Biochemist: The target is a metal-binding protein from Leadbettera azotonutricia.

Target sequence: MSMKEQFEEALRGKAWEWGVVSTGDLIFSPELHKACEQNVCGNYNKNWGCPPGNGTLEELKAKILAFPKAMVFTTKYDLEDSFDFEGMEVAGEAHRKLTVEMMERFGKTNPVYGAGCCTVCKECSYPEPCRFPGKAVSAVEAAGISVGDLSRTAGVKYNNGESTVTYFSMLLFNE

Starting binder: NRYRYIFEKSLKTFEEYKATEDLAEGKEILKRLEPLLEELLGTDDKEIKSKSERMLEYVRKRQ

In silico complex, binder last:
């Protein structure tokens, strides 16, 4: 069974949509990478999945381009209304749990990038050495990749309707 | 009810933001959203006020 087929089997019934992209088609924006310094999510310089601990833009880009393909996957969650921040947080946690499941199954050979910080550990050891070297899940946006560009390239929907939230992750593979 | 109308308009404005992929367009939408949220802070409706305060924080971080 191909890597693509194995990913699809693992995502079926858990993810909303998925699609394969060529990593050569990805856009790595210095502006988006630098935007992590604004610490909007609260994890800048606090988590091995976020800058600066996960590397420079050039290092992140080189790691991604070492693989020819990525499997992009999304989750979609219904919210009470557009301002349902508690619902967005719960949905984000559920998405990151799926991302960690994909990392646990495939991450030895297939690097995984997620939505927001790494949540492999309940509490990240940063700045102490990572408890699971090589398995930290970096944020997609830390590599300067906008989820808007990712959705267009992968052929998945960026937004899945009124009062919903969509989260993005990806796995790299050679096939 | 004026505050209810403004709140519904704010929800629609944020839906426009969530649907836009372009970063520059998104920032312009948030600029339209911010004054609506600021007016909502005057409401007596505790739920609307609390949600508007949290959304205003979200918007300001992304300017």
């Amino acid at each position: 069974m191909s890597m693509k087929e194995q990913f699809e089997e693992a995502l079926r019934g858990k993810a909303w949509e998925w699609g394969v992209v060529s990593t050569g088609d990805l856009i790595f924006s210095p502006e988006l990478h630098k935007a992590c310094e604004q610490n909007v999510c609260g994890n800048y310089n606090k988590n091995w999945g976020c800058p600066p601990g996960n590397g420079t833009l050039e290092e992140l880009k080189a790691k991604i381009l070492a693989f020819p393909k990525a499997m992009v996957f999304t989750t979609k969650y219904d919210l009470e209304d557009s301002f349902d921040f508690e619902g967005m947080e719960v949905a984000g946690e559920a998405h990151r749990k799926l991302t960690v499941e994909m990392m646990e199954r495939f991450g030895k050979t297939n690097p995984v990038y997620g939505a927001g910080c790494c949540t492999v550990c309940k509490e990240c050891s940063y700045p102490e050495p990572c408890r699971f070297p090589g398995k930290a899940v970096s944020a997609v946006e830390a590599a300067g990749i906008s989820v808007g560009d990712l959705s267009r390239t992968a052929g998945v929907k960026y937004n899945n309707g009124e009062s919903t939230v969509t989260y993005f992750s990806m796995l790299l593979f050679n096939e | 009810n004026r505050y209810r109308y403004i709140f519904e308009k704010s929800l629609k404005t944020f839906e426009e933001y969530k649907a836009t992929e372009d970063l520059a367009e998104g920032k312009e939408i948030l600029k339209r959203l911010e004054p609506l949220l600021e007016e909502l802070l005057g409401t007596d409706d505790k739920e609307i006020k609390s949600k508007s305060e949290r959304m205003l924080e979200y918007v300001r971080k992304r300017q």

Structural biologist: Every structure and binding outcome here is a computed prediction, not an assay result.

Biochemist: The first trial is E15T+R62G. In binder helix 1, E15 hydrogen-bonds to target S82 and the S163 backbone and touches E162. In helix 3, R62 rests against target V40. Is this a predicted gain or loss for binding?

Structural biologist: Seemingly a large loss, with no reliable bound pose. Threonine may be too short for glutamate's hydrogen bonds, though glycine could also loosen the helix end. The starting design remains the incumbent, our running best.

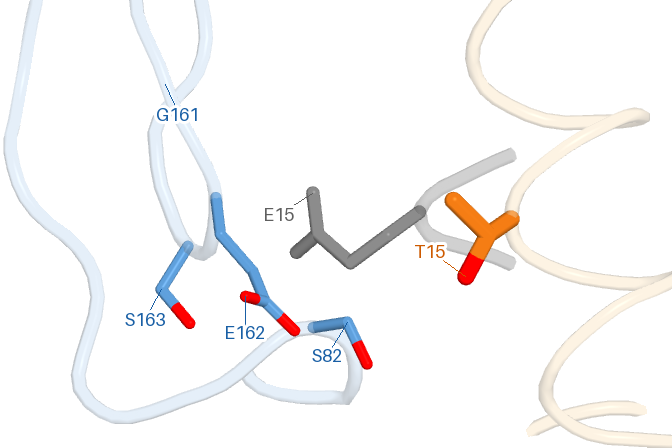
E15T near target S82, E162 and S163, with old side chains gray, new ones orange and target residues blue. Dashes in these pictures mark polar contacts in a single prediction; the text goes by what most predictions agree on, which may be fewer bonds.

Biochemist: Next is F7Y+L11Q+E38I+E47K. Binder F7 touches target F83, L11 touches D81, S82 and F83, and E38 and E47 make no lasting contact. Does the modelled binder still hold on as well?

Structural biologist: Yes, and better, so this becomes the incumbent. Y7 and Q11 keep those contacts and add hydrogen bonds to target D81 and the S82 backbone, respectively. K47 and K51 form salt bridges with target E80, I38 stays clear, and E21 loses target Y158. Hydrogen-bond donors and positive charge plausibly suit this acidic loop, but no substitution is isolated.

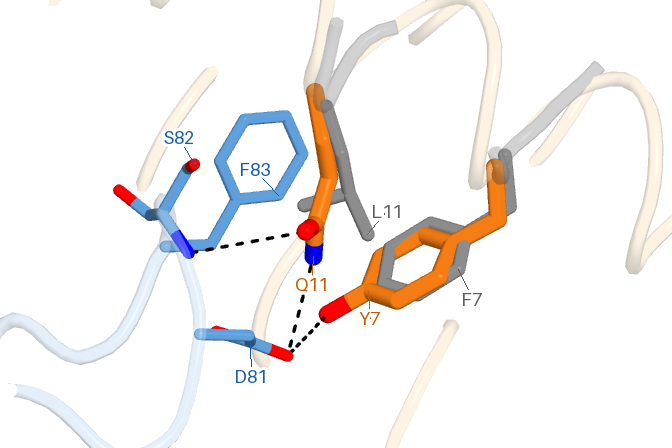
L11Q and F7Y beside target D81, S82 and F83.

Biochemist: Take S10A+E21I+K31R. Binder S10 touches target F83, E21 in a loop grazes target G148, and K31 has no stable partner. True or false: predicted binding weakens.

Structural biologist: False, it strengthens, and all three carry forward. A10 still meets F83, I21 packs against target G148 and Y158, and R31 remains free. Nonpolar side chains may suit those aromatic neighbors, and alanine also favors a helix.

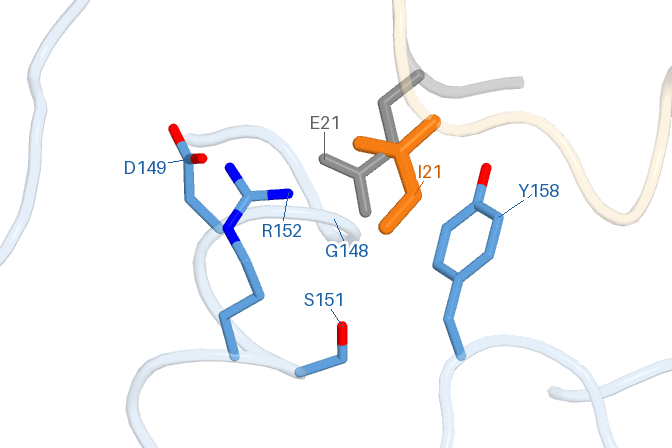
E21I near target G148, R152 and Y158.

Biochemist: What about F14P+I21L+R54N? Binder F14 lies against target S82 and F83, I21 against G148 and Y158, and R54 touches F85 and pairs with E89. A computed gain or loss?

Structural biologist: A large loss, leaving no trustworthy complex. Proline probably disrupts helix 1, while asparagine cannot supply arginine's charge. Leucine's effect is obscured.

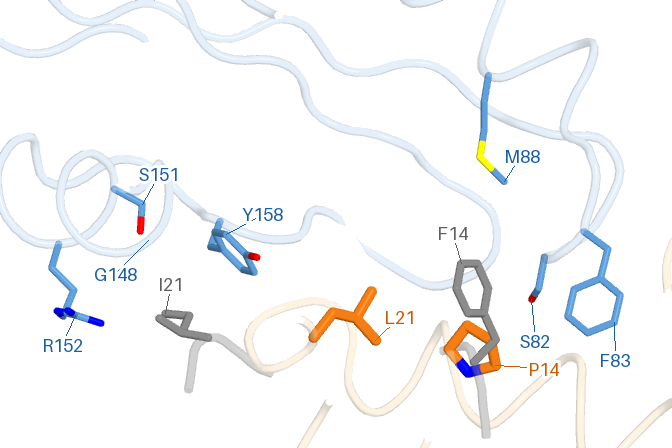
I21L and F14P with target S82, F83, G148 and Y158.

Biochemist: In K12Y+E15D+R62Y, binder K12 has no regular contact, E15 bonds to target S82 and S163, and R62 meets target V40. Is the predicted grip as good?

Structural biologist: No, it is far poorer, and the placement is uncertain. Aspartate keeps the charge but is one carbon shorter, so reach may matter. Either tyrosine could also contribute.

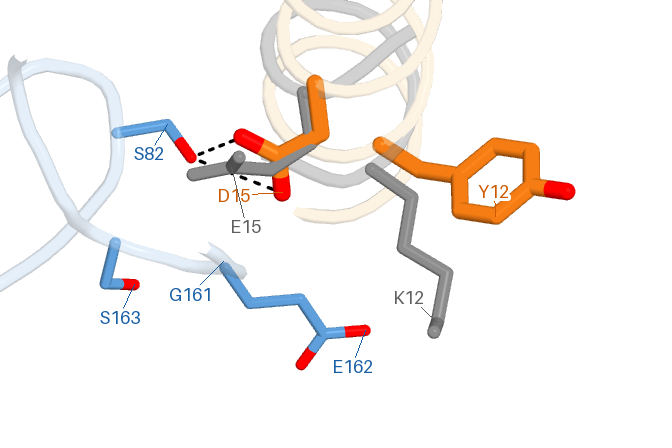
E15D and K12Y, shown with target S82, E162 and S163.

Biochemist: Consider A10P+E15Q+K18M+K47R. Binder A10 touches target F83, E15 bonds to S82 and S163, K18 bonds to the T164 backbone, and K47 here only brushes E80. True or false: the model binds more weakly.

Structural biologist: True, much more weakly, without a dependable pose. Proline could break helix 1, and methionine lacks lysine's hydrogen-bonding amine. That leaves little to conclude about the milder E15Q and K47R.

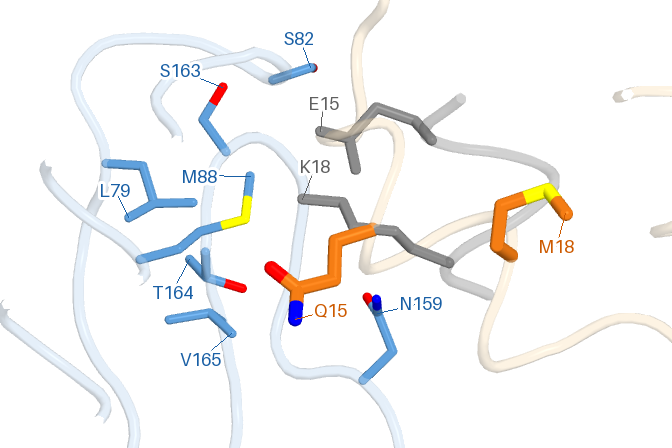
K18M and E15Q near target S82, S163 and T164.

Biochemist: Now Y7H+K51S+R54Y. Binder Y7 hydrogen-bonds to target D81, K51 forms a salt bridge with it, and both touch F83. R54 contacts target F85 and E89. Does the prediction show a gain or a loss?

Structural biologist: A heavy loss, and no convincing arrangement emerges. Removing two positive charges facing an acidic surface is a likely cause.

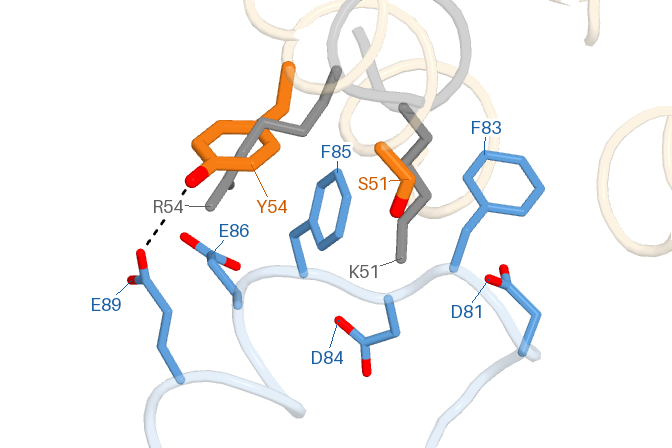
K51S and R54Y with target D81, F83, F85 and E89.

Biochemist: With A10V+M55T+K61A, binder A10 starts against target F83, M55 against both F83 and F85, and K61 just reaches target V40. Is it expected to hold as well?

Structural biologist: No, far less well, with its position unresolved. Threonine probably cannot span both rings as methionine does, and valine might crowd F83. Both are also poorer helix formers than the residues they replace.

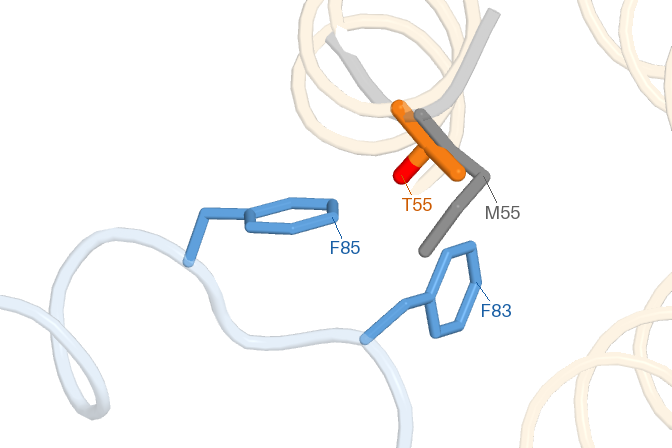
M55T beside target F83 and F85.

Biochemist: S52N+Y58F changes helix 3, where binder S52 has no consistent contact and Y58 leans on target F85. True or false: computed binding gets weaker.

Structural biologist: False, it gets stronger, giving a new incumbent. F58 keeps the F85 contact, and N52 grazes target F83. K51 now packs against target D81, while Q11 loses a hydrogen bond to it. The ring at 58 appears sufficient without a hydroxyl, though these small shifts don't clearly explain the gain.

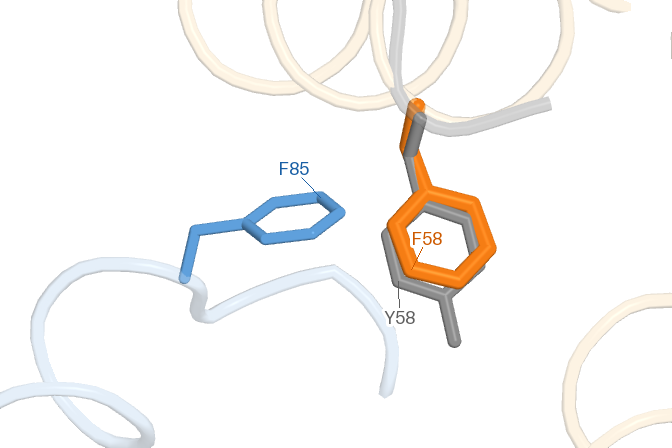
Y58F next to target F85.

Biochemist: Then Q11S+E15D+A19I+K51Q. Binder Q11 contacts target D81 through F83, E15 bonds to S82 and S163, A19 skims Y158 and N159, and K51 pairs with E80 and D81. A modelled gain or loss?

Structural biologist: A large loss, with no credible docking. Shortening 11 and 15 while neutralizing 51 probably weakens several holds on the same target loop.

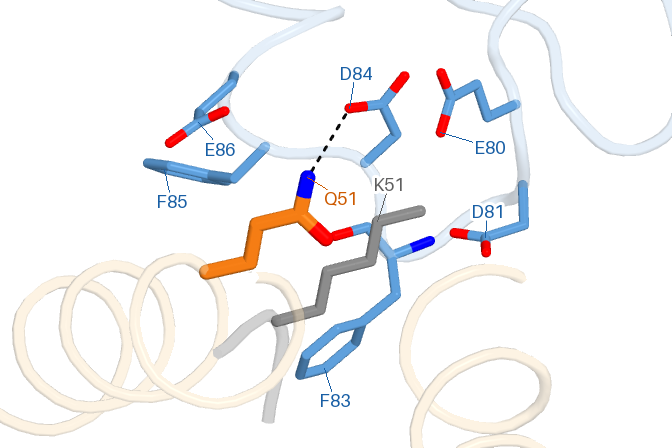
K51Q near target E80, D81 and F83.

Biochemist: In R2Y+L23I, neither binder R2 in helix 1 nor L23 in helix 2 touches the target consistently. Does predicted binding hold up?

Structural biologist: Yes, about as well, so the incumbent stays. Y2 makes no stable contact and I23 only brushes target L32, which fits both positions being peripheral.

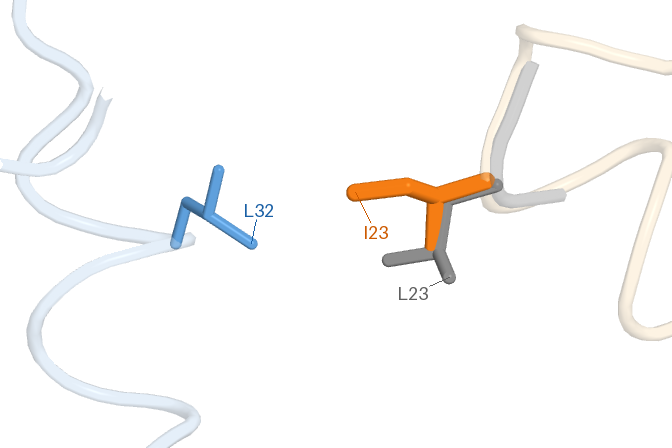
L23I beside target L32.

Biochemist: For M55A+F58K, binder M55 lies against target F83 and F85, and F58 against F85. True or false: expected binding drops.

Structural biologist: True, steeply, and no pose is well supported. Alanine removes bulk and lysine puts charge where a ring was, presumably stripping the hydrophobic cover from those phenylalanines.

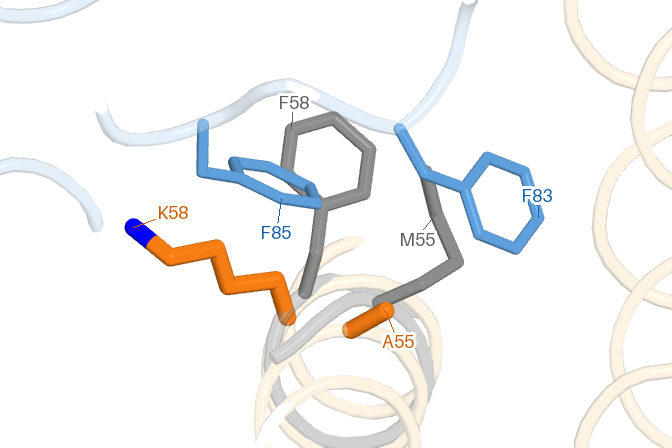
M55A and F58K with target F83 and F85.

Biochemist: Next, K47R+K51R+R54K. Binder K47 pairs with target E80, K51 with E80 and D81, and R54 with E89 while touching F85. A gain or loss in the prediction?

Structural biologist: Seemingly neither, so the incumbent is unchanged. R47 and R51 keep those salt bridges, R51 adds one to target D84, and Y7 gains packing against D81. K54 still touches F85 but loses E89. The changes may cancel, or positive charge may matter more than which residue carries it.

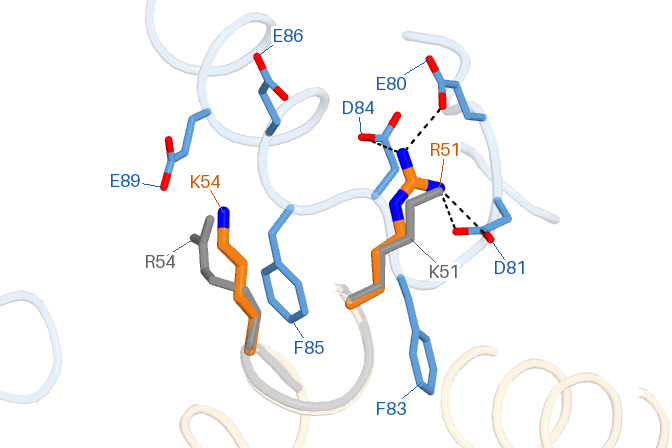
K51R and R54K among target E80, D81, D84, F85 and E89.

Biochemist: Take E15Y+R54V+M55Y. Binder E15 bonds to target S82 and S163, R54 contacts F85 and E89, and M55 touches F83 and F85. Is the modelled hold as firm?

Structural biologist: No, it is far weaker, and the binder has no clear placement. Valine cannot form the salt bridge, and rigid tyrosines may fit poorly where flexible side chains sat.

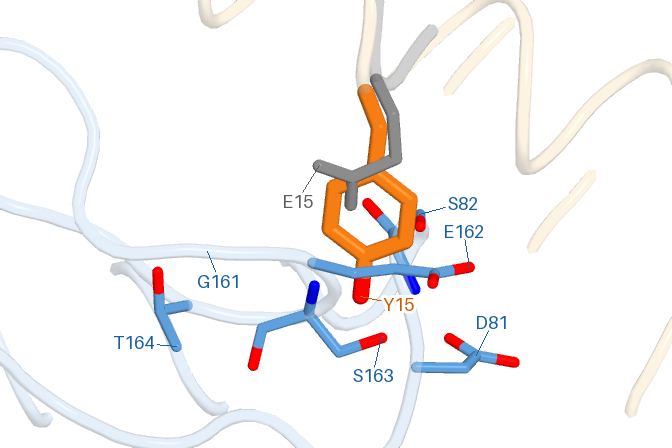
E15Y near target S82, E162 and S163.

Biochemist: And F14V+E15Y+A19L? Binder F14 touches target S82 and F83, E15 bonds to S82 and S163, and A19 grazes Y158 and N159. True or false: this is predicted to be a weaker binder.

Structural biologist: True, it is weaker. V14 keeps both neighbors. Y15 hydrogen-bonds to target N159 instead and lies against G161 and E162, while L19 packs against N159. Q11 gains a bond to S82, but K18 loses its T164 bond and K51 its packing against D81. The new contacts apparently don't repay the losses. Since a pose survives, E15Y alone probably doesn't explain the previous trial's collapse.

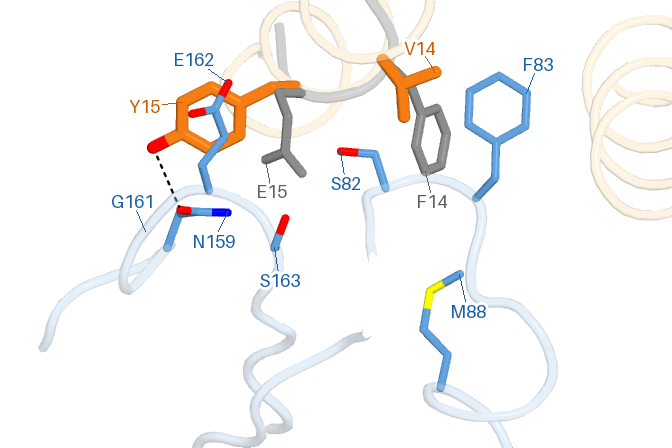
E15Y and F14V with target S82, F83, N159 and E162.

Biochemist: In E15H+K18A+R54M, binder E15 bonds to target S82 and S163, K18 to the T164 backbone, and R54 pairs with E89. A computed gain or loss?

Structural biologist: A large loss, with the bound geometry in doubt. Three charged side chains go at once, probably removing polar anchors from two helices.

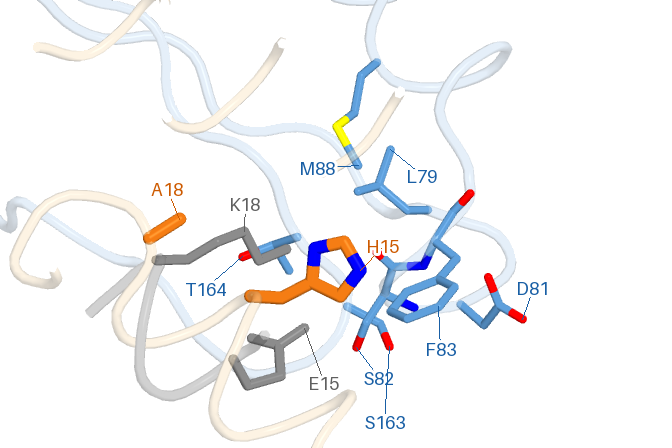
E15H and K18A near target S82, S163 and T164.

Biochemist: Now Y7V+K18L+K61F. Binder Y7 bonds to target D81 and touches F83, K18 bonds to T164, and K61 brushes target V40. Does it hold as well in the model?

Structural biologist: No, much less well, and no pose can be trusted. Valine and leucine side chains cannot make those hydrogen bonds, which may explain it. Phenylalanine's part is unclear.

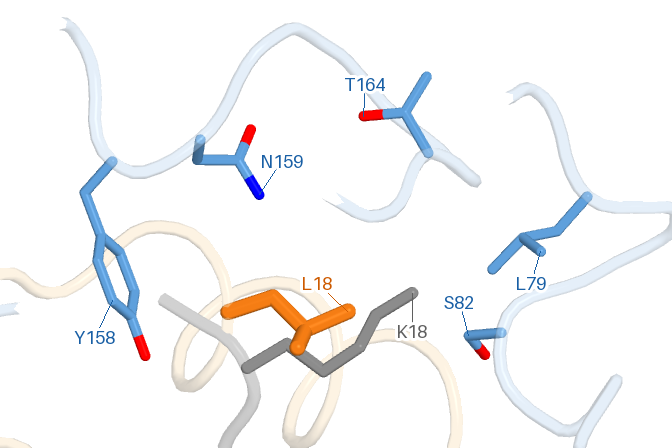
K18L near target N159 and T164.

Biochemist: T13V+L23I+S50K changes one residue in each binder helix, none in lasting contact with the target. True or false: predicted binding weakens.

Structural biologist: False, it strengthens, and this becomes the incumbent. K50 forms a salt bridge with target E86, while V13 and I23 make no stable contact. That bridge is a plausible cause, especially as L23I accompanied little change earlier, but V13 could also help.

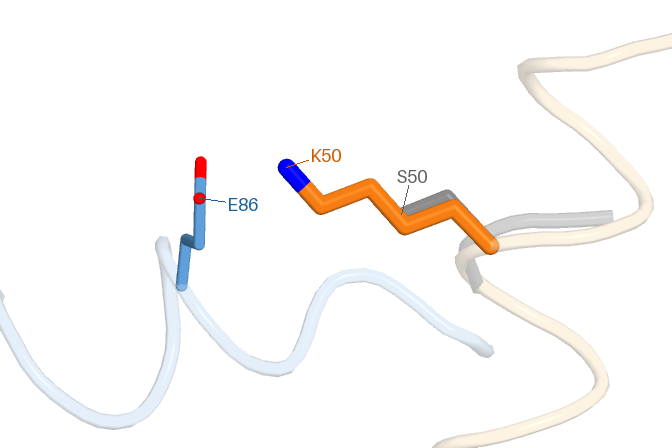
S50K beside target E86.

Biochemist: Which design is best overall?

Structural biologist: That one, with far better predicted binding than the start and a confidently modelled interface. It carries F7Y+S10A+L11Q+T13V+E21I+L23I+K31R+E38I+E47K+S50K+S52N+Y58F.

Final binder: NRYRYIYEKAQKVFEEYKATIDIAEGKEILRRLEPLLIELLGTDDKKIKKKNERMLEFVRKRQ

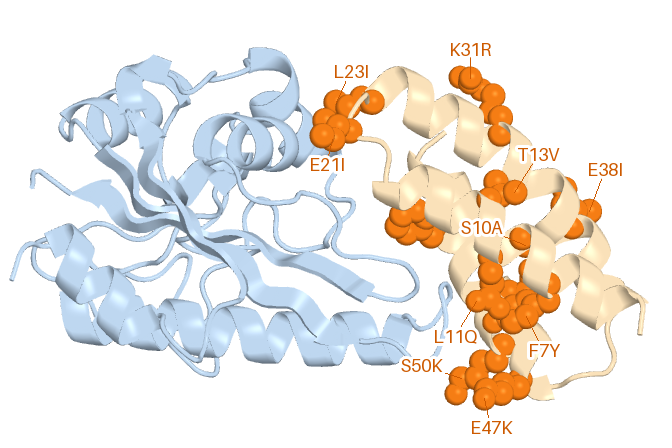
The whole final complex, with the target pale blue, the binder pale orange and side chains that differ from the start as orange spheres.

Biochemist: What does this target want from a binder?

Structural biologist: The predictions favor a hydrophobic cradle for target F83 and F85, built from binder Y7, a small A10, F14, L37, M55 and F58. Nonpolar I21 covers a separate patch at target G148 and Y158.

Around that cradle they favor positive side chains at binder 47, 50, 51 and 54, facing target E80, D81, E86 and E89. Lysine and arginine look broadly comparable at 47, 51 and 54 when swapped together. Helix 1 supplies hydrogen bonds: Y7 to target D81, Q11 to the S82 backbone, E15 to S82 and the S163 backbone, and K18 to the T164 backbone.

Substitutions always came in groups, so rules for single positions remain inferences. Still, the predictions argue against replacing E15 or K18, removing the charge at 51 or 54, shrinking M55, putting a charge at 58, or placing proline within helix 1.